The target was the peroxide stress regulator from Campylobacterales.

Target sequence: MTNYTNLLKEYDLKVTPQRVAIVEELYKNGHMNIDDLYKKLLAKFPSISLATIYKNINAMVEKVFLSEVKIPETKSVYELVKAEHAHLACSCCGYIEDIMLDSSDIAEQVSKISSFKVNSTNIVISGICSKCSK

Starting minibinder sequence: PRSVTFRFRRGKRERRLRVIDDGDPSVELDGVELVELSDRNREIARWLIRRSGGKREQVPTAQQQRAVQQLTRDTILNNQ

This is the structural model for those sequences.
């Protein structure tokens, strides 16, 4: 049984039907930009505004419940925070693939050449997916 | 069997995530078992145990936090 209500409570996020629907879509689909999320939510909540979607997404990012994945020259996508991974973004069609990548070696290398304290690492690799490279 | 317990605060709650690997990993959040570990979650569980350095209990390091959060999330969503 999937319990989105309890997950929201775990992060001290107020439970609303709209927030439950957002969590469900992101859990099922992985990555979504806000426009696609809005289209999905309109089916359940015909009166929902784009502003309401932004407000909820921003609250969830602030609580570290969601991550924003910034992809060069495209709309950001959002995902539930999960184990460290890299994003492969197809520059041709926009397909996004997640790969497990342990970035601890990168953070260690940075600390050897900089006094910068690394809080997080976000890796996006641009390329051409197999479908587009045929 | 190798195991480690991660103590952390999430919102208003203090949580204990126990990760065990005695050949096939298992995960418990405050005694509630994650019912179906995906291959990905098995990999994460084994990685967490390797990164614990033999500690029986710890606070998650910065490197471990996202992995602990993912297993916690999945246990909340898919428990007995």
């Amino acid at each position: 049984m999937t319990n989105y209500t309890n997950l929201l409570k775990e992060y001290d996020l107020k439970v609303t039907p709209q927030r439950v629907a957002i969590v469900e879509e992101l859990y099922k689909n992985g990555h979504m930009n806000i426009d696609d999320l809005y289209k999905k939510l309109l089916a359940k909540f015909p009166s929902i505004s784009l502003a309401t979607i932004y407000k909820n997404i921003n609250a969830m990012v602030e609580k570290v419940f969601l991550s924003e994945v910034k992809i060069p020259e495209t709309k950001s996508v959002y995902e539930l925070v999960k184990a460290e991974h890299a994003h492969l973004a197809c520059s041709c069609c926009g397909y996004i693939e997640d790969i497990m990548l342990d970035s601890s070696d990168i953070a260690e290398q940075v600390s050897k050449i900089s006094s910068f304290k690394v809080n997080s690492t976000n890796i996006v690799i641009s390329g051409i997916c197999s479908k587009c490279s045929k | 069997p190798r195991s480690v317990t991660f103590r952390f605060r999430r919102g208003k709650r203090e949580r204990r995530l126990r990760v065990i690997d005695d050949g096939d990993p298992s995960v418990e959040l405050d005694g509630v078992e994650l019912v179906e570990l995906s291959d990905r979650n098995r990999e994460i569980a084994r990685w967490l145990i390797r990164r614990s350095g033999g500690k029986r209990e710890q606070v998650p390091t910065a490197q471990q936090q996202r992995a602990v959060q993912q297993l916690t999330r999945d246990t909340i969503l898919n428990n007995q």

All structures and outcomes described here were computed predictions, not measurements, and real binding may differ.

The first variant, with binder replacements Q63E, R66N and A67W, ranked far worse than the starting design. In the binder's second helix, R66 had rested against target A83, A67 had grazed the same residue, and Q63 had lain near target S104 and A107. The variant could not be placed reliably on the target. Tryptophan may have been too large for position 67, but its effect was not isolated.

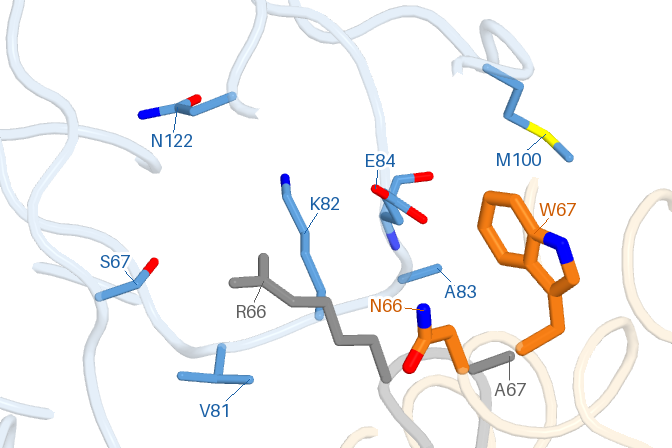
Binder replacements R66N and A67W, with old side chains in gray, new ones in orange and target residues, including V81, K82 and A83, in blue. Here and below, any dashes link polar atoms that lie close in one sampled model; the discussion ignores those that don't recur across predictions.

A67S with T72H ranked better and became the working design. Binder S67, like the alanine before it, only brushed target A83. Further along the second helix, T72 had scarcely reached target E10, whereas the longer histidine lay against it and formed a hydrogen bond. This new partner for the carboxylate was the likelier source of the gain.

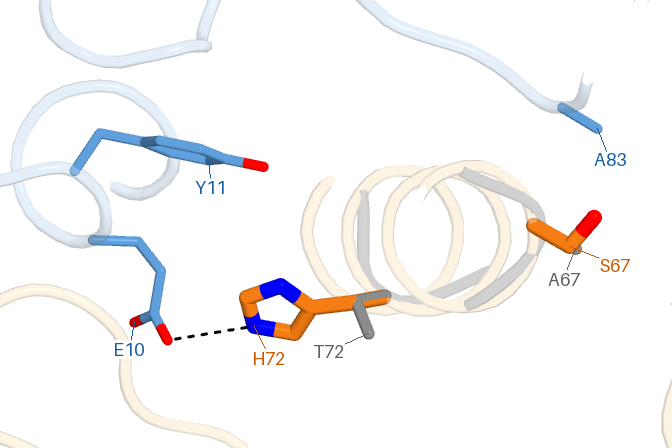
Binder T72H and A67S with target E10, Y11 and A83.

The combination R66W, S67V and H72K was predicted to be severely damaging. No dependable binding arrangement emerged, so the new contacts were unknown. The replacements removed the histidine bonded to target E10 and put hydrophobic side chains at positions facing target A83, and either change could have contributed.

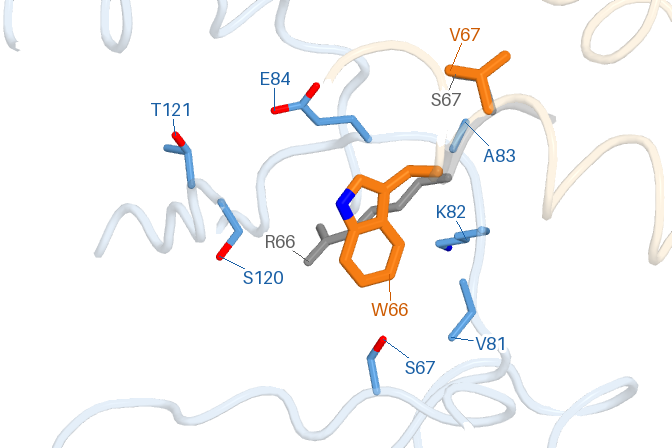
Binder R66W and S67V near target V81, K82, A83 and E84.

I44Y, R51N and R73V together ranked far worse. Binder I44 had contacted target A83, and R51 had skimmed target D102 and S104. Binder R73 had lain across target L7 and L80 while hydrogen bonding to the V81 backbone. The variant's placement was uncertain, leaving crowding by tyrosine and the short reach of valine as possible causes only.

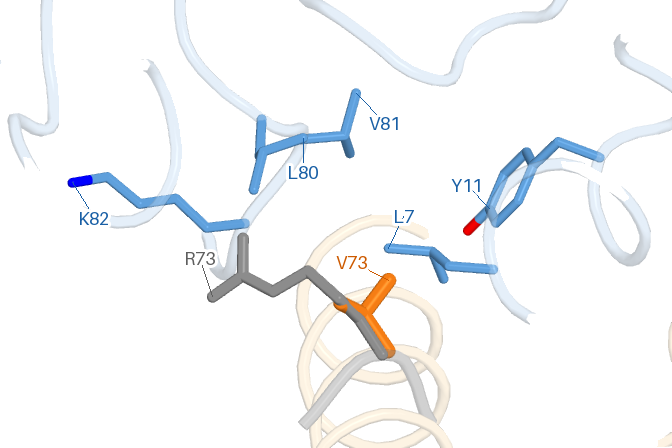
Binder R73V with target L7, Y11, L80 and V81.

A variant carrying R10K, Q63T and Q69Y was expected to be a weaker binder. Binder Q69 had hydrogen bonded to target Y11 and the V64 backbone while contacting Y11 and V81; tyrosine kept only the V81 contact. Lysine at binder position 10 retained target Y11 but lost E10, and position 63 remained peripheral. Reduced engagement of target E10 and Y11 plausibly explained the decline.

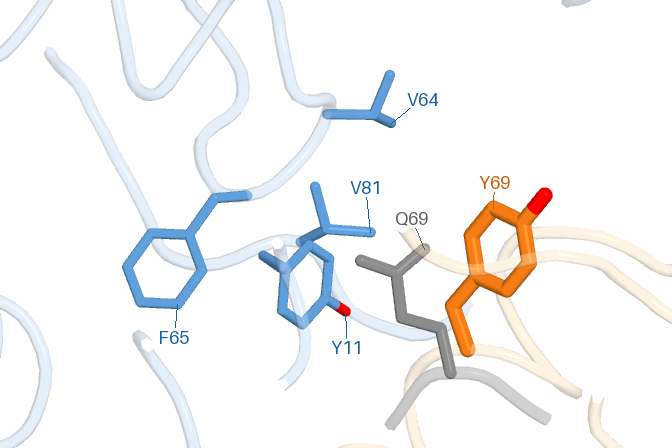
Binder Q69Y among target Y11, V64, F65 and V81.

With E43R, H72T and R73I, the design ranked worse. Restoring binder T72 removed the hydrogen bond to target E10, and R43 largely gave up the contact E43 had made with target M100. Binder I73 kept target L7 and gained Y11, but lost L80 and the bond to the V81 backbone. The result fitted a useful role for binder H72 without establishing it.

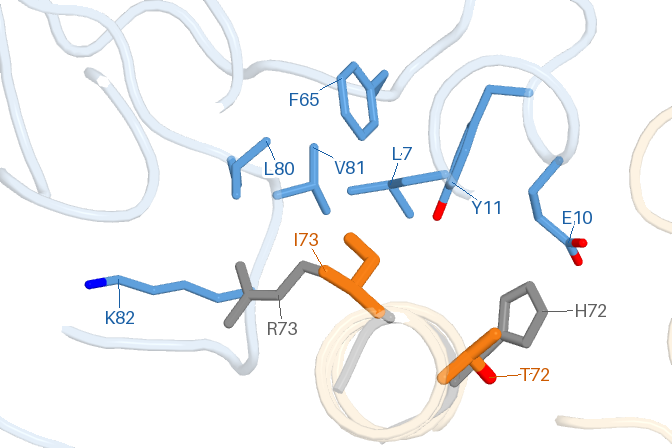
Binder R73I and H72T with target L7, E10, Y11 and L80.

Q63R, Q70H and R73I were predicted to be advantageous and were carried forward. Binder I73 again met target L7 and Y11, a nonpolar surface suited to a branched hydrocarbon, this time with binder H72 intact. H70 preserved the glutamine's contact with target K82 and its bond to the A83 backbone, and added packing against A83. Binder R63 loosely approached target E84, S103 and their neighbors, while W47 lost its hydrogen bond to target D102. Since R73I also appeared in the preceding variant, that decline probably arose from H72T or E43R.

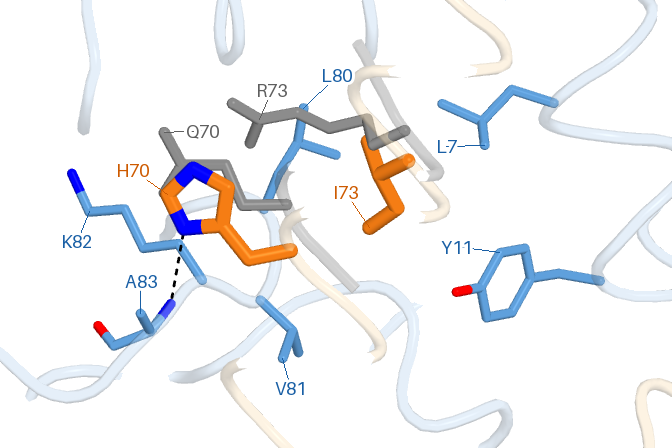
Binder R73I and Q70H with target L7, Y11, K82 and A83.

Introducing R13Y, Q69V and I76L made the design rank far worse. Tyrosine could not maintain the salt bridge from binder R13 to target E10. Binder V69 still touched target Y11 and V81 but had no polar group to bond with Y11 or the V64 backbone, and L76 lost target N6. New contacts from binder H72 to target Y11 and binder I73 to target F65 evidently did not compensate.

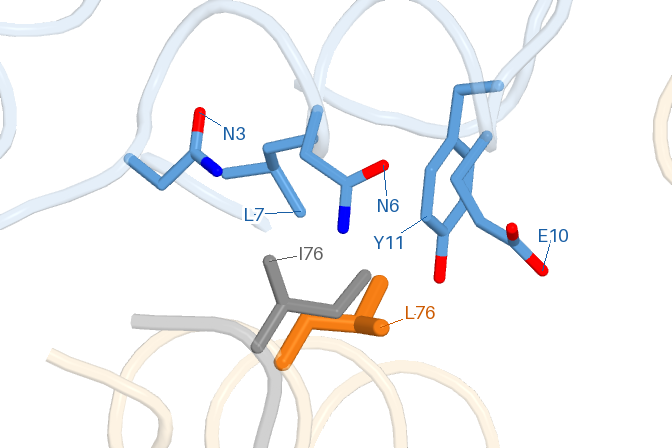
Binder I76L beside target N6, L7 and E10.

The set R10S, R40E and Q69R ranked better and gave the new working design. Binder S10 hydrogen bonded to target E10 in place of the arginine's bond to Y11, while staying against both. Nearby, binder K12 gained packing and a backbone hydrogen bond with target D12, and R13 bonded to the target K9 backbone, suggesting that the small serine let this turn settle closer. Binder R69 kept the bond to target Y11 and the contacts with Y11 and V81, though not the bond to V64. Binder E40 largely withdrew from target M100.

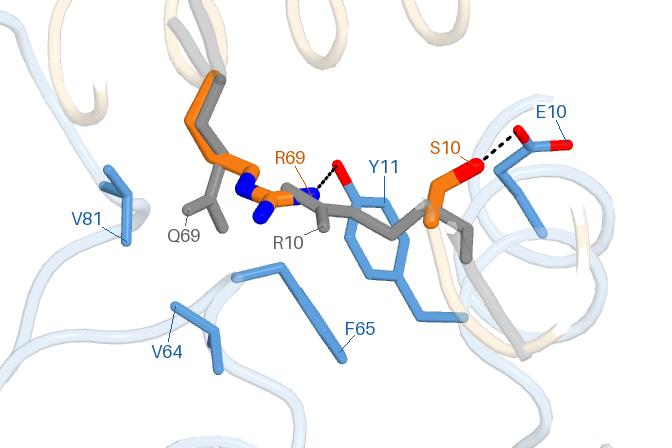
Binder Q69R and R10S with target E10, Y11, V64 and V81.

R13Y, R51K and I76L were predicted to be damaging. Binder Y13 stayed against target E10 but lacked the arginine's hydrogen bonds to the K9 and E10 backbone, and neighboring K12 lost its bond to target D12. Binder L76 again lost target N6. Because K51 preserved the hydrogen bond to target S104, the other replacements seemed the likelier causes.

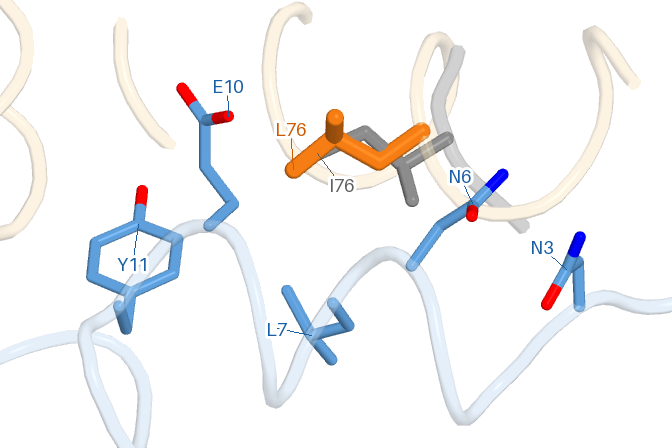
Binder I76L with target N3, N6, L7 and E10.

Combining R15K with R51K and I76L also ranked worse. Binder K15 maintained the salt bridge to target E10, but here K51 did not bond to target S104. Binder L76 exchanged target N6 for Y11, and H72 lost its hydrogen bond to target E10. Every variant with L76 lost the N6 contact and declined, hinting that isoleucine's branching fitted this target helix better, although I76L was never tested alone.

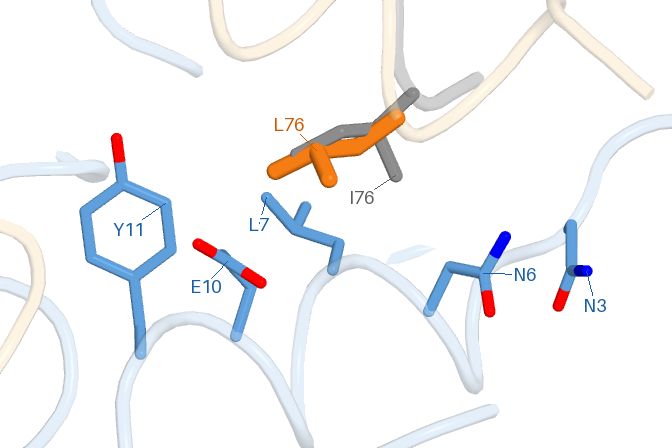
Binder I76L with target N6, L7, E10 and Y11.

S10A, V59E and N78L were predicted to be tolerated, ranking about level with the working design, and were not adopted. Binder A10 remained against target E10 and Y11 without the serine's hydrogen bond, and L78 gave up the asparagine's bond to target Y27. Binder loop position 59 had no consistent target contact in either form. Neither bond appeared essential, and small size may have mattered more than a hydroxyl at position 10.

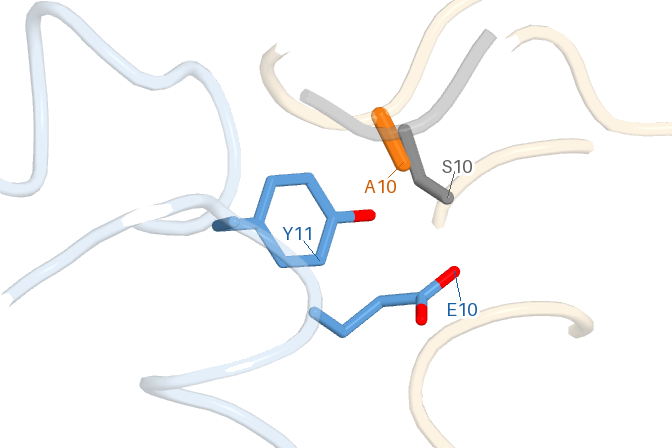
Binder S10A next to target E10 and Y11.

The variant with R63Q, H72T and N78Q was expected to bind far more weakly. In the working design, binder R63 now formed a salt bridge with target E84 and a hydrogen bond with S103, and neutral glutamine made neither. Binder T72 lost the histidine's bonds and packing with target E10 and Y11, and Q78 left target Y27. As losing the Y27 bond had been tolerated before, positions 63 and 72 probably accounted for most of the drop.

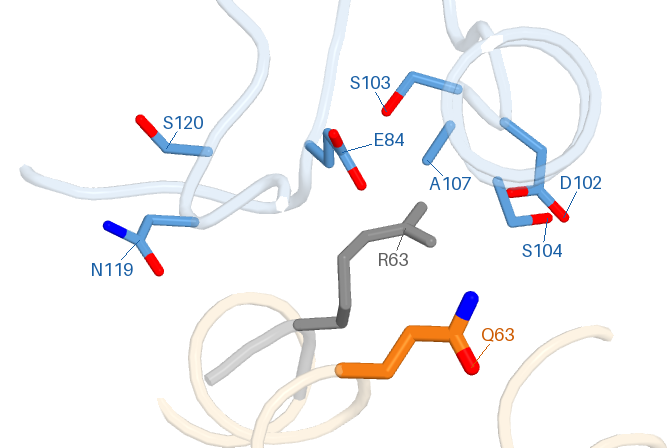
Binder R63Q near target E84, S103 and S104.

R63S, H70E and L77F likewise ranked far worse. Binder E70 retained the contacts with target K82 and A83, and F77 those with target N3, Y4, L7 and Y27. The short S63, however, no longer engaged the target, and adjacent A62 lost target N119. Loss of the arginine's pairing with target E84 was the most visible explanation, though preserved contacts did not prove the other replacements harmless.

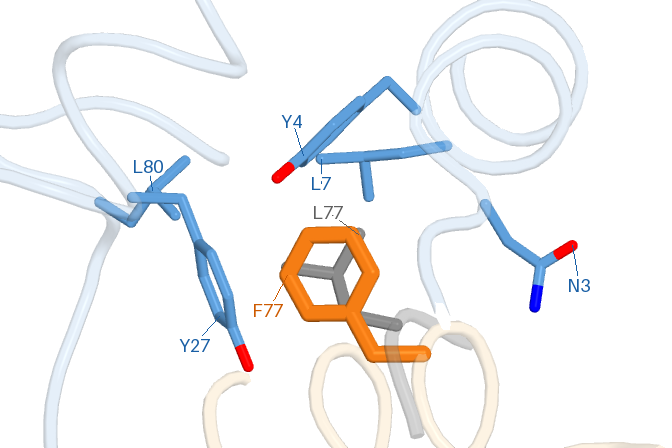
Binder L77F among target N3, Y4, L7 and Y27.

The pair R13Y and I44V was predicted to weaken binding. Valine in the binder's first helix contacted target A83 as isoleucine had. Binder Y13 again lacked the bonds to the backbone of target K9 and E10, and K12 disengaged from target D12. This pointed to arginine's long, hydrogen-donating side chain as a support for the binder's turn.

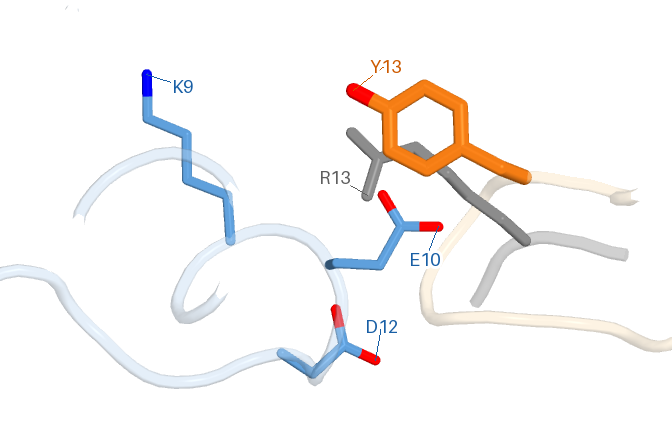
Binder R13Y with target K9, E10 and D12.

Making R15L, R69Y and H70L together was predicted to be highly damaging. These binder positions had supplied, respectively, a salt bridge to target E10, a hydrogen bond to target Y11 and a bond to the target A83 backbone. Leucine side chains cannot make such polar interactions, but without a credible model of the complex the cause could not be assigned.

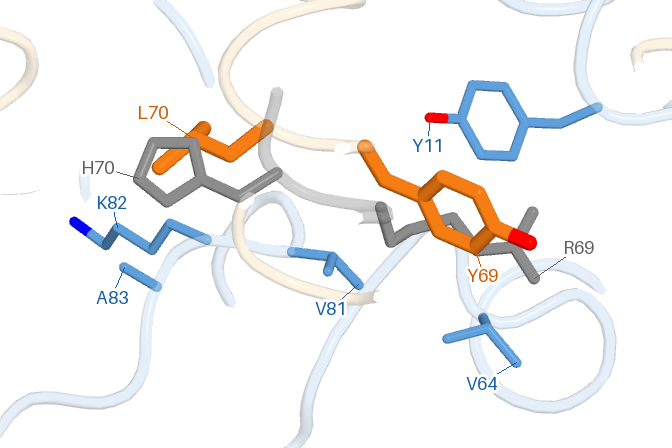
Binder H70L and R69Y with target Y11, V81, K82 and A83.

A variant bearing R15K, A62N and I73F ranked far worse. Binder K15 kept the salt bridge to target E10, while N62 loosened the contact with target N119. Binder F73 added target Y11 and L80 to the isoleucine's contacts with L7, F65 and V81. Meanwhile, binder S10 lost its packing against target E10 and Y11, and K12 its bond to target D12. The larger ring may have displaced neighboring parts of the interface, although A62N could also have been responsible.

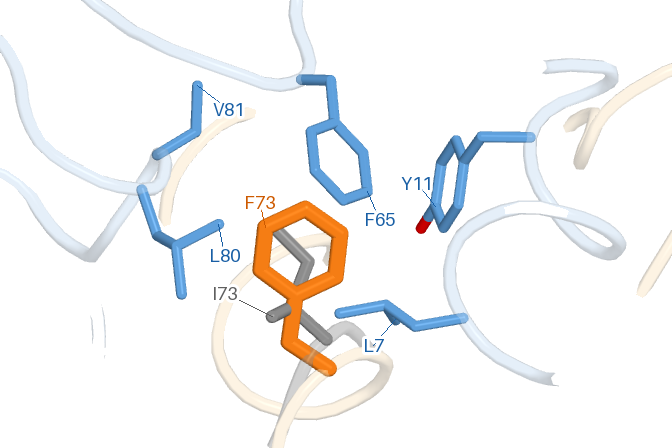
Binder I73F among target L7, Y11, F65, L80 and V81.

E40L, H72V and N78M yielded what was expected to be a much weaker binder. Binder L40 regained contact with target M100, and M78 lost the seemingly dispensable bond to target Y27. Valine at binder position 72 hardly reached target E10 and could not reproduce the histidine's bonds to E10 and Y11, while binder K12 again parted from target D12. Every variant that removed H72 had declined, making its loss the leading explanation.

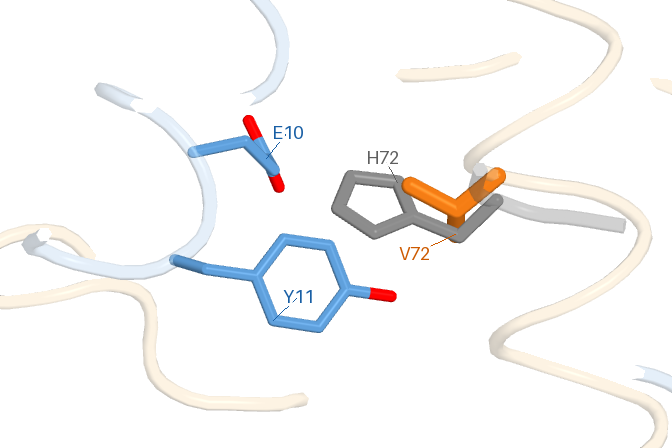
Binder H72V beside target E10 and Y11.

The best design overall carried R10S, R40E, Q63R, A67S, Q69R, Q70H, T72H and R73I. It ranked far better than the starting design, and its interface was predicted with confidence.

Final sequence: PRSVTFRFRSGKRERRLRVIDDGDPSVELDGVELVELSDENREIARWLIRRSGGKREQVPTARQQRSVRHLHIDTILNNQ

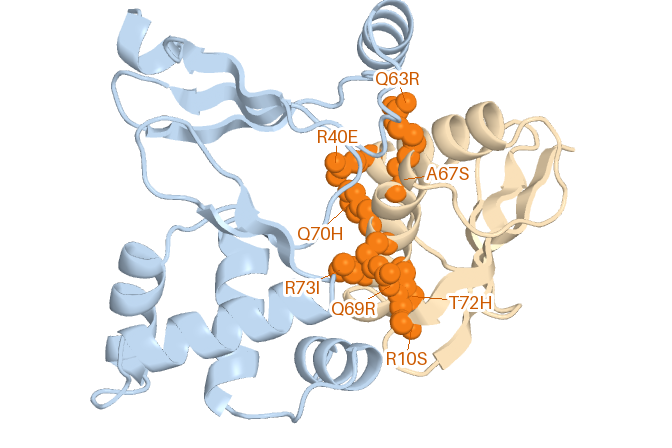
The final complex, with the target in pale blue, the binder in pale orange and side chains that differ from the start as orange spheres.

Although replacements were always tested in groups, the predictions favored a binder that surrounded target E10 and Y11 with polar partners: histidine at 72, arginine or glutamine at 69, arginine at 13 and a positive charge at 15. A small residue at binder position 10 accompanied a close approach of K12 to target D12. The nonpolar target surface around L7, Y27, F65 and V81 was best served by aliphatic binder residues I73, I76 and L77. Further along the interface, the predictions favored binder H70 against target K82 and A83, and arginines at 63 and 66 opposite target E84 and E79, respectively. Contact with target M100 and the hydrogen bond from binder N78 appeared optional. The binder changes to avoid, as judged by the predictions, were removal of H72 or R63, tyrosine at 13 or 69, leucine at 76, and aromatic bulk at 66, 67 or 73.